# Nanobody variants against a Pseudomonadota integrase

The starting design is a 115-residue nanobody modelled against a largely helical site on an integrase from Pseudomonadota.

Target sequence, possibly a single domain of the protein: MVLNEVFGLLKSIGAVRSESEFSKDWLGRSECYLRSLRFVGTEPSISTIAVCASKLQHYGKRMCATHEHEYLGKRFLSLAEQCHAYINSTAEQTWMASL

Starting nanobody: QLQLVESGGGLVQAGGSMRLSCAASRNIADATMGWHRQAPGKQRELVAKILLHLTEYADSVKGRFTISRDNTKNTVYLQMNSLKVEDTAVYYCAAEQRLGSPPYWGQGTQVTVSS

Computed backbone of the complex, before any changes:
């Protein structure tokens, strides 16, 4: 799941310290959001993925504007692209399946 | 509108330390925050920047100054150690919320380092 990759990256650079912090501060959801998804066996909402993608783009563009953080910025933008691909694939499955 | 208020400036002897604070009127976790300074007769220069946990410093202050952020207080700090007379300036807090837009500036706080 793309959110696990985003969490892993953010933790590795110290931007979040825990999954609860990632859910609350980065995703803007309850601190148990990711745990609840695993417990119920459900996928994250499209709106949550869209917020994540937007934040990745915001920081990624600013990091790419500096030479020192360009590599990290490209990783942020790449994950934002993965978030957008998830949104598009989910939407396509919805309208292609509706009859 | 975002408002920035600096505090903590004053007079300090060379070799001393001082901590500047910049209080923001709203959440600044998403912004590139920075400290700039302007000495008499000189142009304003970048001192330090912070984005997420990533920091950058001017060569003249590396190893002596530390920028940090407390998002729970919407506050950015500049810890200044081993101060030199040439660090005397008005220090300004800046927030870059949108790429390509002019930053928001504080009013500035005077730092005077005496020998």
């Amino acid at each position: 799941m793309v959110l696990n990759e985003v969490f892993g990256l953010l933790k590795s650079i110290g931007a979040v310290r825990s999954e609860s912090e990632f859910s609350k501060d980065w995703l803007g959801r309850s601190e148990c959001y990711l745990r609840s998804l695993r417990f119920v066996g459900t996928e994250p909402s499209i709106s949550t993925i869209a917020v994540c993608a937007s934040k990745l783009q915001h920081y990624g563009k600013r990091m790419c504007a500096t030479h020192e953080h360009e590599y990290l910025g490209k990783r942020f933008l790449s994950l934002a692209e993965q978030c957008h691909a998830y949104i598009n694939s989910t939407a396509e499955q919805t309208w292609m399946a509706s009859l | 509108q975002l408002q920035l208020v600096e505090s903590g400036g004053g007079l300090v002897q060379a070799g001393g330390s001082m901590r500047l604070s910049c209080a923001a009127s709203r959440n600044i976790a998403d912004a590139t925050m920075g400290w700039h300074r302007q000495a008499p007769g000189k142009q304003r220069e970048l001192v330090a920047k912070i984005l997420l946990h990533l920091t950058e410093y001017a060569d003249s202050v590396k190893g002596r100054f530390t920028i940090s952020r407390d998002n729970t207080k919407n506050t950015v700090y500049l810890q200044m150690n081993s101060l030199k007379v040439e660090d005397t300036a008005v220090y300004y807090c800046a927030a870059e919320q949108r790429l390509g837009s002019p930053p928001y500036w504080g009013q500035g706080t005077q730092v005077t380092v005496s020998s």

Numbering runs sequentially along each chain, without an antibody scheme. All structures are computed, and all outcomes are estimated from their interfaces rather than measured.

In the binder's CDR2 loop, L51 rests against target Y59 and R62, L52 against A15, Y59 and F76, H53 against G14 and A15, and L54 against M63, H69 and L72. Binder E56 lies near target E68. In CDR1, A29 and D30 make backbone hydrogen bonds to target Y59 and H58, respectively. In CDR3, Q97 makes a backbone hydrogen bond to target R62, which binder L99 also touches.

Each variant is built on the best design so far and compared with it.

## H53→F

Binder H53, in CDR2, lies against the target loop residues G14 and A15. Phenylalanine keeps an aromatic ring but removes the polar nitrogens. Predicted affinity decreases, and the variant has no reliable binding pose. A somewhat larger, nonpolar ring may fit poorly so near the target's backbone.

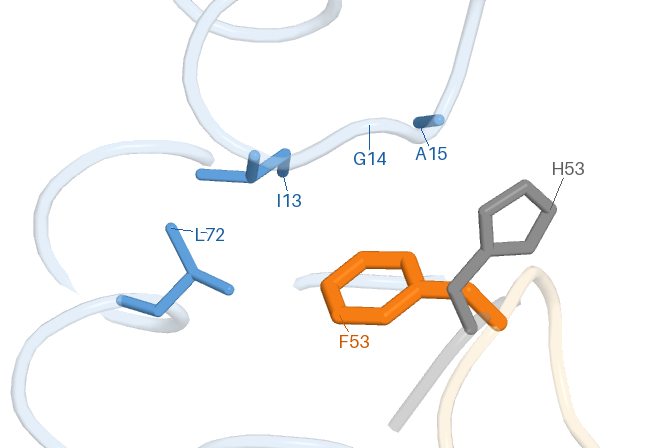
H53→F, with the old side chain in gray, the new one in orange, and target I13, G14, A15 and L72 in blue. Here and below, any dashes link polar atoms that lie close in one sampled model; the text counts only contacts that most of the models share.

## L52→G

The neighboring L52 contacts target A15, Y59 and F76, and glycine removes its side chain entirely. The mutation decreases predicted affinity. The nanobody cannot be placed with confidence, plausibly because hydrophobic contact is lost and the loop becomes more flexible.

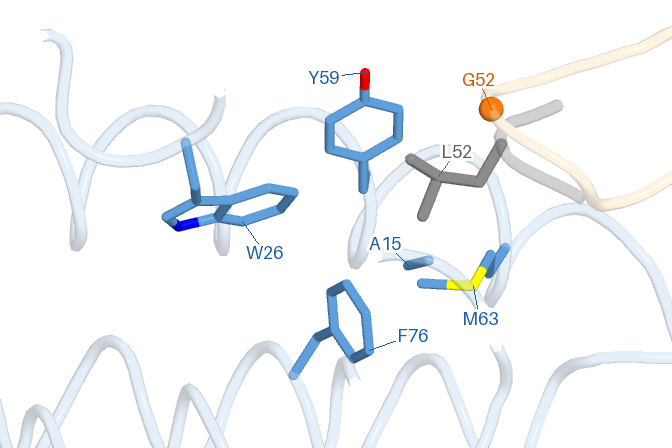
L52→G among target A15, W26, Y59, M63 and F76.

## A29→V

In CDR1, A29 makes a backbone hydrogen bond to target Y59. With the larger, branched valine, predicted affinity is essentially unchanged, so alanine stays. V29 only grazes Y59, suggesting that its extra carbons add little useful contact.

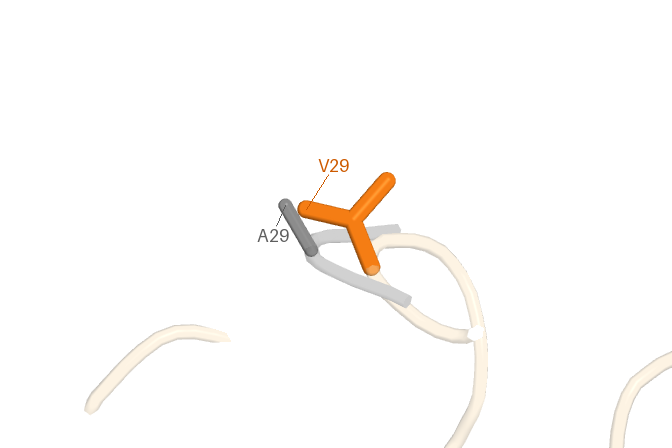
A29→V, with no target residue near enough to be drawn.

## H53→T

Threonine puts a small side chain with a hydroxyl where binder H53 meets target G14 and A15. Predicted affinity increases, and H53→T is carried forward. T53 still touches G14 and forms a hydrogen bond to the backbone of target I13. Either that bond or an easier fit for the smaller residue could account for the gain.

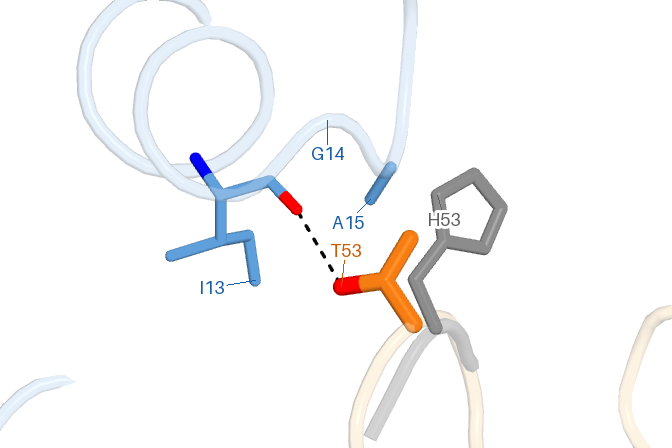
H53→T beside target I13, G14 and A15.

## L52→E

In the best design so far, binder L52 touches target W26 as well as A15, Y59 and F76. Glutamate introduces a negative charge here. Predicted affinity decreases sharply, and no dependable pose emerges. A likely cause is the cost of stripping water from a carboxylate among mostly nonpolar neighbors.

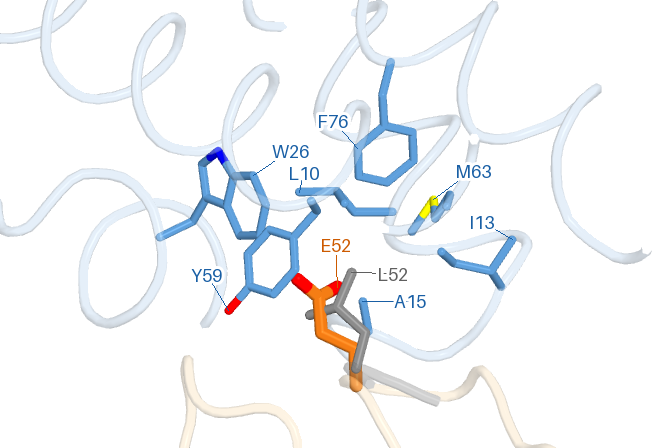
L52→E laid onto the earlier design's pose, near target A15, W26, Y59 and F76.

## L52→T

Threonine is shorter and more polar than binder L52, which sits against target A15, W26, Y59 and F76. The result is a large decrease in predicted affinity, with the complex left uncertain. Since threonine is neutral, charge cannot be the only difficulty at this position. It probably lacks the reach and nonpolar surface to cover the aromatic rings.

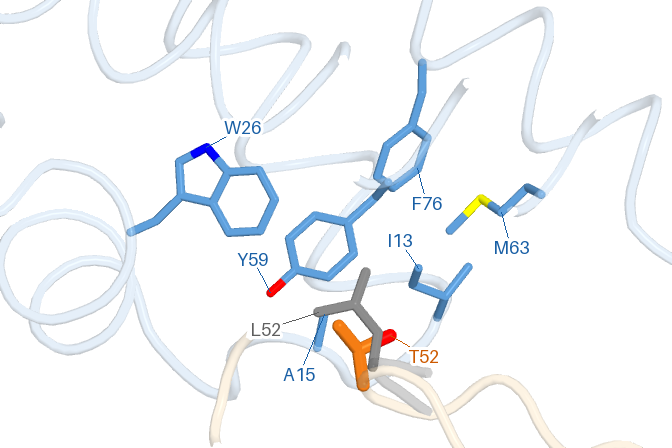
L52→T superimposed on the earlier design's pose, with target A15, W26, Y59 and F76.

## L52→Y

This variant replaces binder L52 with tyrosine, offering a ring to the same patch of target A15, W26, Y59 and F76. Again predicted affinity decreases steeply, and no pose can be trusted. Aromatic rings often pair well, but a long, rigid side chain with a polar tip may not fit this space. Leucine's shape appears to matter along with its hydrophobicity.

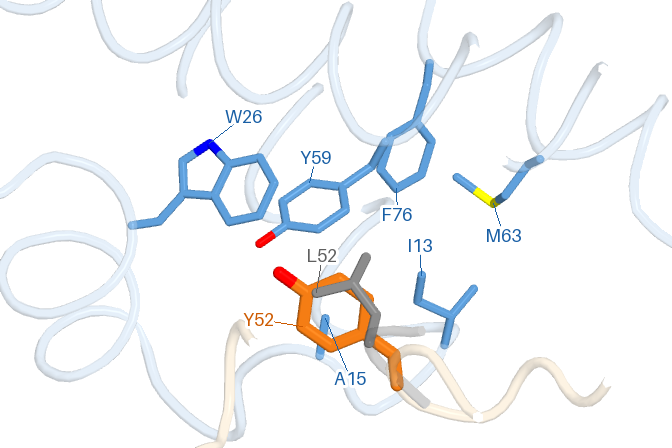
L52→Y amid target I13, A15, W26, Y59, M63 and F76.

## A29→M

Binder A29 makes only slight contact with target Y59 in the best design so far. Methionine supplies a long, flexible, nonpolar side chain. This increases predicted affinity, and A29→M is kept alongside H53→T.

M29 makes a backbone hydrogen bond to target Y59, while binder E56 loses a contact with target T66. Alanine makes that bond in the starting design, so it is not specific to methionine. The new side chain may help settle CDR1 against the target helix.

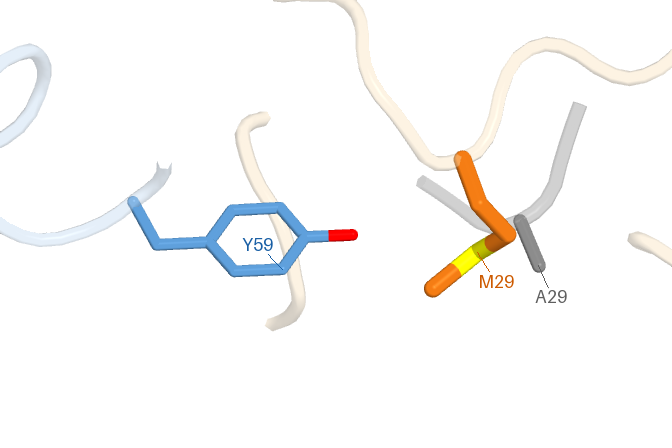
A29→M next to target Y59.

## M29→Q

Binder M29, with its backbone hydrogen bond to target Y59, becomes glutamine, which is similar in length but polar. Predicted affinity decreases, and methionine stays. Q29 merely brushes Y59, although binder D30 gains a hydrogen bond to that tyrosine. Together with the valine result, this suggests that both length and nonpolar character count, though the contacts do not show why.

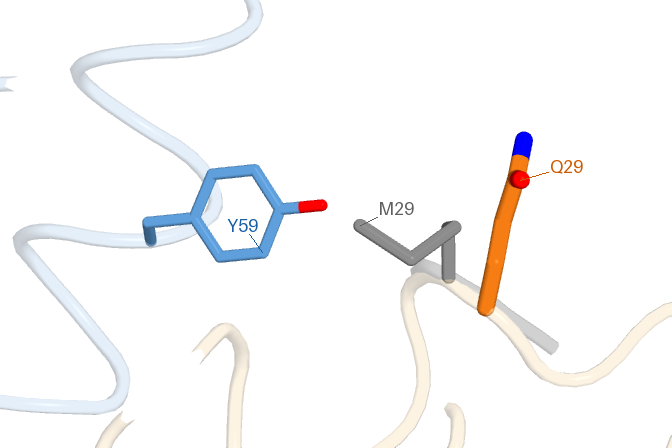
M29→Q alongside target Y59.

## E56→T

In CDR2, E56 lies against target E68, another glutamate. Threonine shortens the side chain and removes its charge. An increase in predicted affinity follows, and E56→T joins the retained mutations.

T56 makes only light contact with target T66, E68 and H69, and binder K49 gains a hydrogen bond to T66. Relief of repulsion between two negative charges is the simplest interpretation: a mutation can help by removing an unfavorable pairing while making little contact itself.

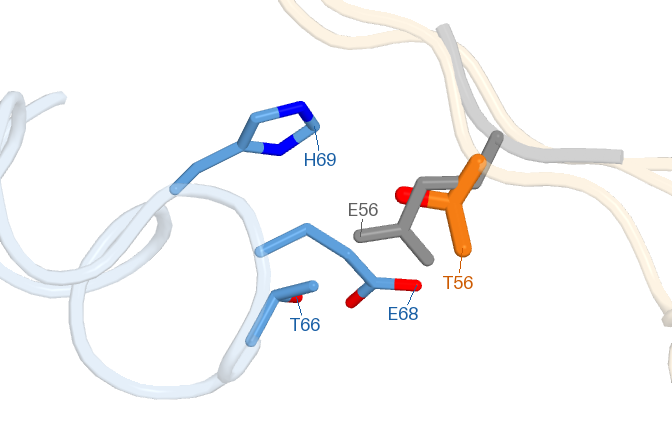
E56→T facing target T66, E68 and H69.

## L51→P

Binder L51, in CDR2, leans on the helical target residues Y59 and R62. With proline in its place, predicted affinity decreases greatly, and the nanobody has no well-defined placement. Proline has less reach, restricts the backbone and lacks an amide hydrogen. It may therefore both lose leucine's contacts and distort the loop that presents binder L52.

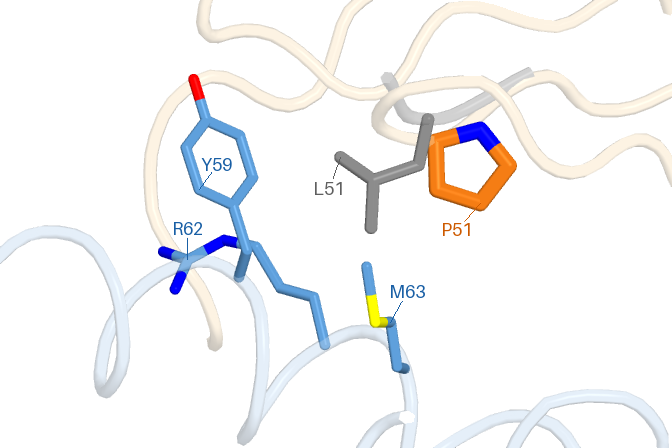
L51→P laid onto the earlier design's pose, beside target Y59, R62 and M63.

## K49→S

Binder K49, in CDR2, forms a hydrogen bond to target T66. Substituting the short, neutral serine leaves predicted affinity about level, and lysine is retained. S49 has no consistent contact with the target. The lysine's bond seems to contribute little, perhaps because water can replace it, which supports charge relief as the explanation for E56→T.

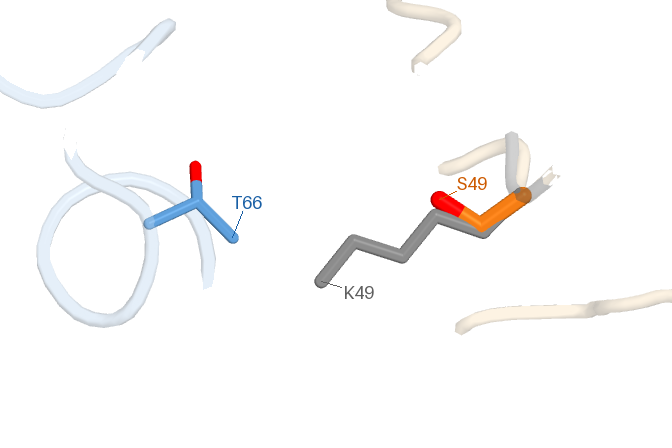
K49→S near target T66.

## L99→Y

In CDR3, L99 rests along target K61 and R62. Tyrosine brings a flat ring and a hydroxyl to this spot. The variant shows a decrease in predicted affinity. Y99 keeps the contact with R62 but loses K61, while binder T56 gains a hydrogen bond to target H69. Leucine may fit the hydrocarbon stems of the two basic residues better than a rigid ring does.

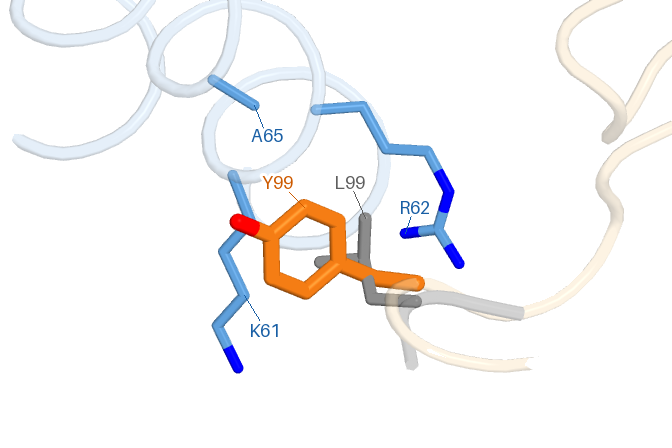
L99→Y with target K61, R62 and A65.

## T53→V

Binder T53 touches target G14 and hydrogen-bonds to the backbone of I13. Valine has nearly the same shape, with a methyl in place of the hydroxyl. Predicted affinity holds steady, and threonine remains. V53 contacts target I13, G14 and A15 without the hydrogen bond, so either the bond matters little or nonpolar contact makes up for it.

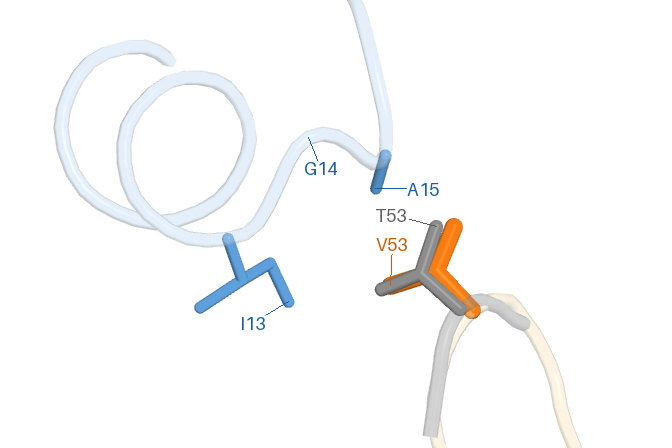
T53→V against target I13, G14 and A15.

## T56→S

Binder T56 skims target T66, E68 and H69. Serine keeps its hydroxyl and drops its methyl. There is no appreciable change in predicted affinity, so T56 stays. S56 forms a hydrogen bond to target E68 with no evident benefit. The two small residues probably serve equally because neither carries a negative charge.

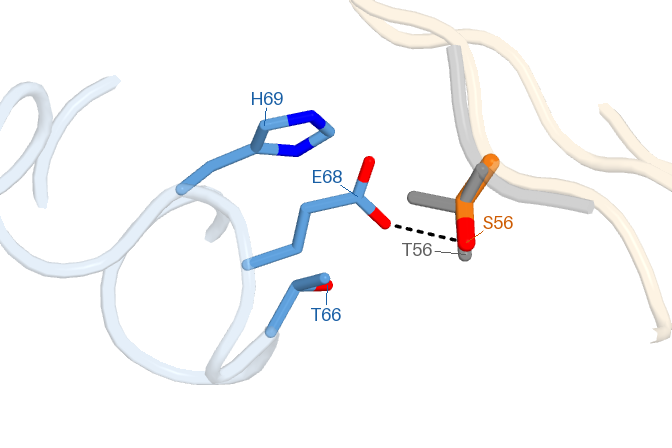
T56→S opposite target T66, E68 and H69.

## T53→A

Alanine trims binder T53, which contacts target G14 and bonds to the I13 backbone, to a single methyl. Predicted affinity is about the same, and the mutation is not kept. A53 touches target G14 and A15. Elsewhere, binder K49 loses its hydrogen bond to target T66, and binder T55 loses its backbone bond to target H69.

Alanine, valine and threonine perform alike, while histidine and phenylalanine trail. Small size therefore seems a better explanation at this position than hydrogen bonding.

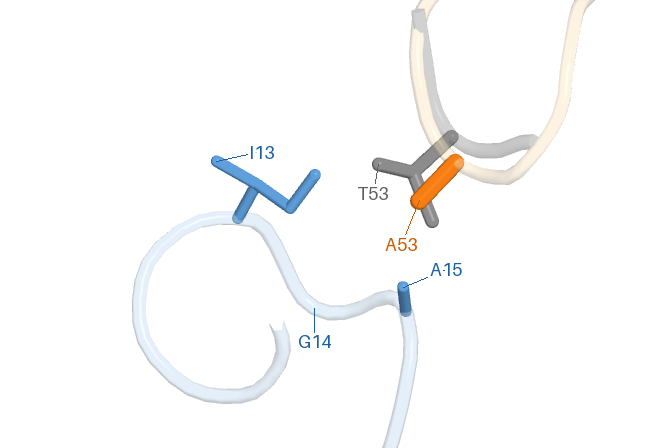
T53→A next to target I13, G14 and A15.

## L99→W

Tryptophan places a double ring where binder L99 meets target K61 and R62. Predicted affinity decreases. W99 touches target R62 and A65 but, like tyrosine, gives up K61. The shared pattern suggests that bulky aromatics sit less well on this part of the helix, even when they reach a new neighbor.

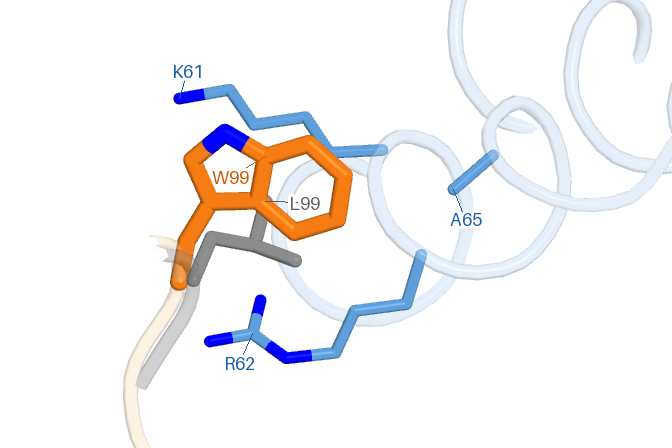
L99→W beside target K61, R62 and A65.

## A29→M + H53→T + E56→T

The best design overall carries these three mutations. Its predicted affinity shows a large increase over the starting design, and its interface is modelled with confidence.

Final nanobody: QLQLVESGGGLVQAGGSMRLSCAASRNIMDATMGWHRQAPGKQRELVAKILLTLTTYADSVKGRFTISRDNTKNTVYLQMNSLKVEDTAVYYCAAEQRLGSPPYWGQGTQVTVSS

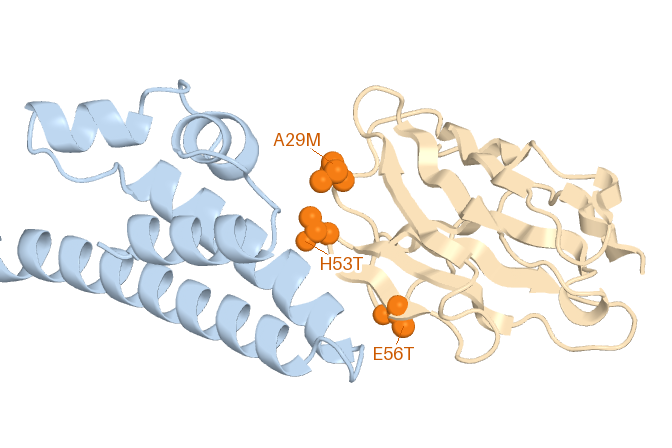
The whole final complex, with the target in pale blue, the binder in pale orange, and the side chains of A29→M + H53→T + E56→T as orange spheres.

## What this target wants from a binder

The predictions favor an interface built around the CDR2 leucines. Binder L52 sits against target W26, Y59 and F76, and glycine, glutamate, threonine and tyrosine all decrease predicted affinity there. Binder L51 covers target Y59 and R62, with proline strongly disfavored. Binder L54 contacts target M63, H69 and L72, and binder D30, T55 and Q97 add backbone hydrogen bonds, though none of these four is varied.

Around this core, the models favor methionine at binder position 29, a small residue such as threonine, valine or alanine at 53, a small neutral one such as threonine or serine at 56, and leucine at 99. They disfavor aromatic rings at 53 and 99, and a negative charge facing target E68. Individual side-chain hydrogen bonds from binder positions 49, 53 and 56 make little difference to predicted affinity, so shape, nonpolar contact and compatible charge appear to be the better guides.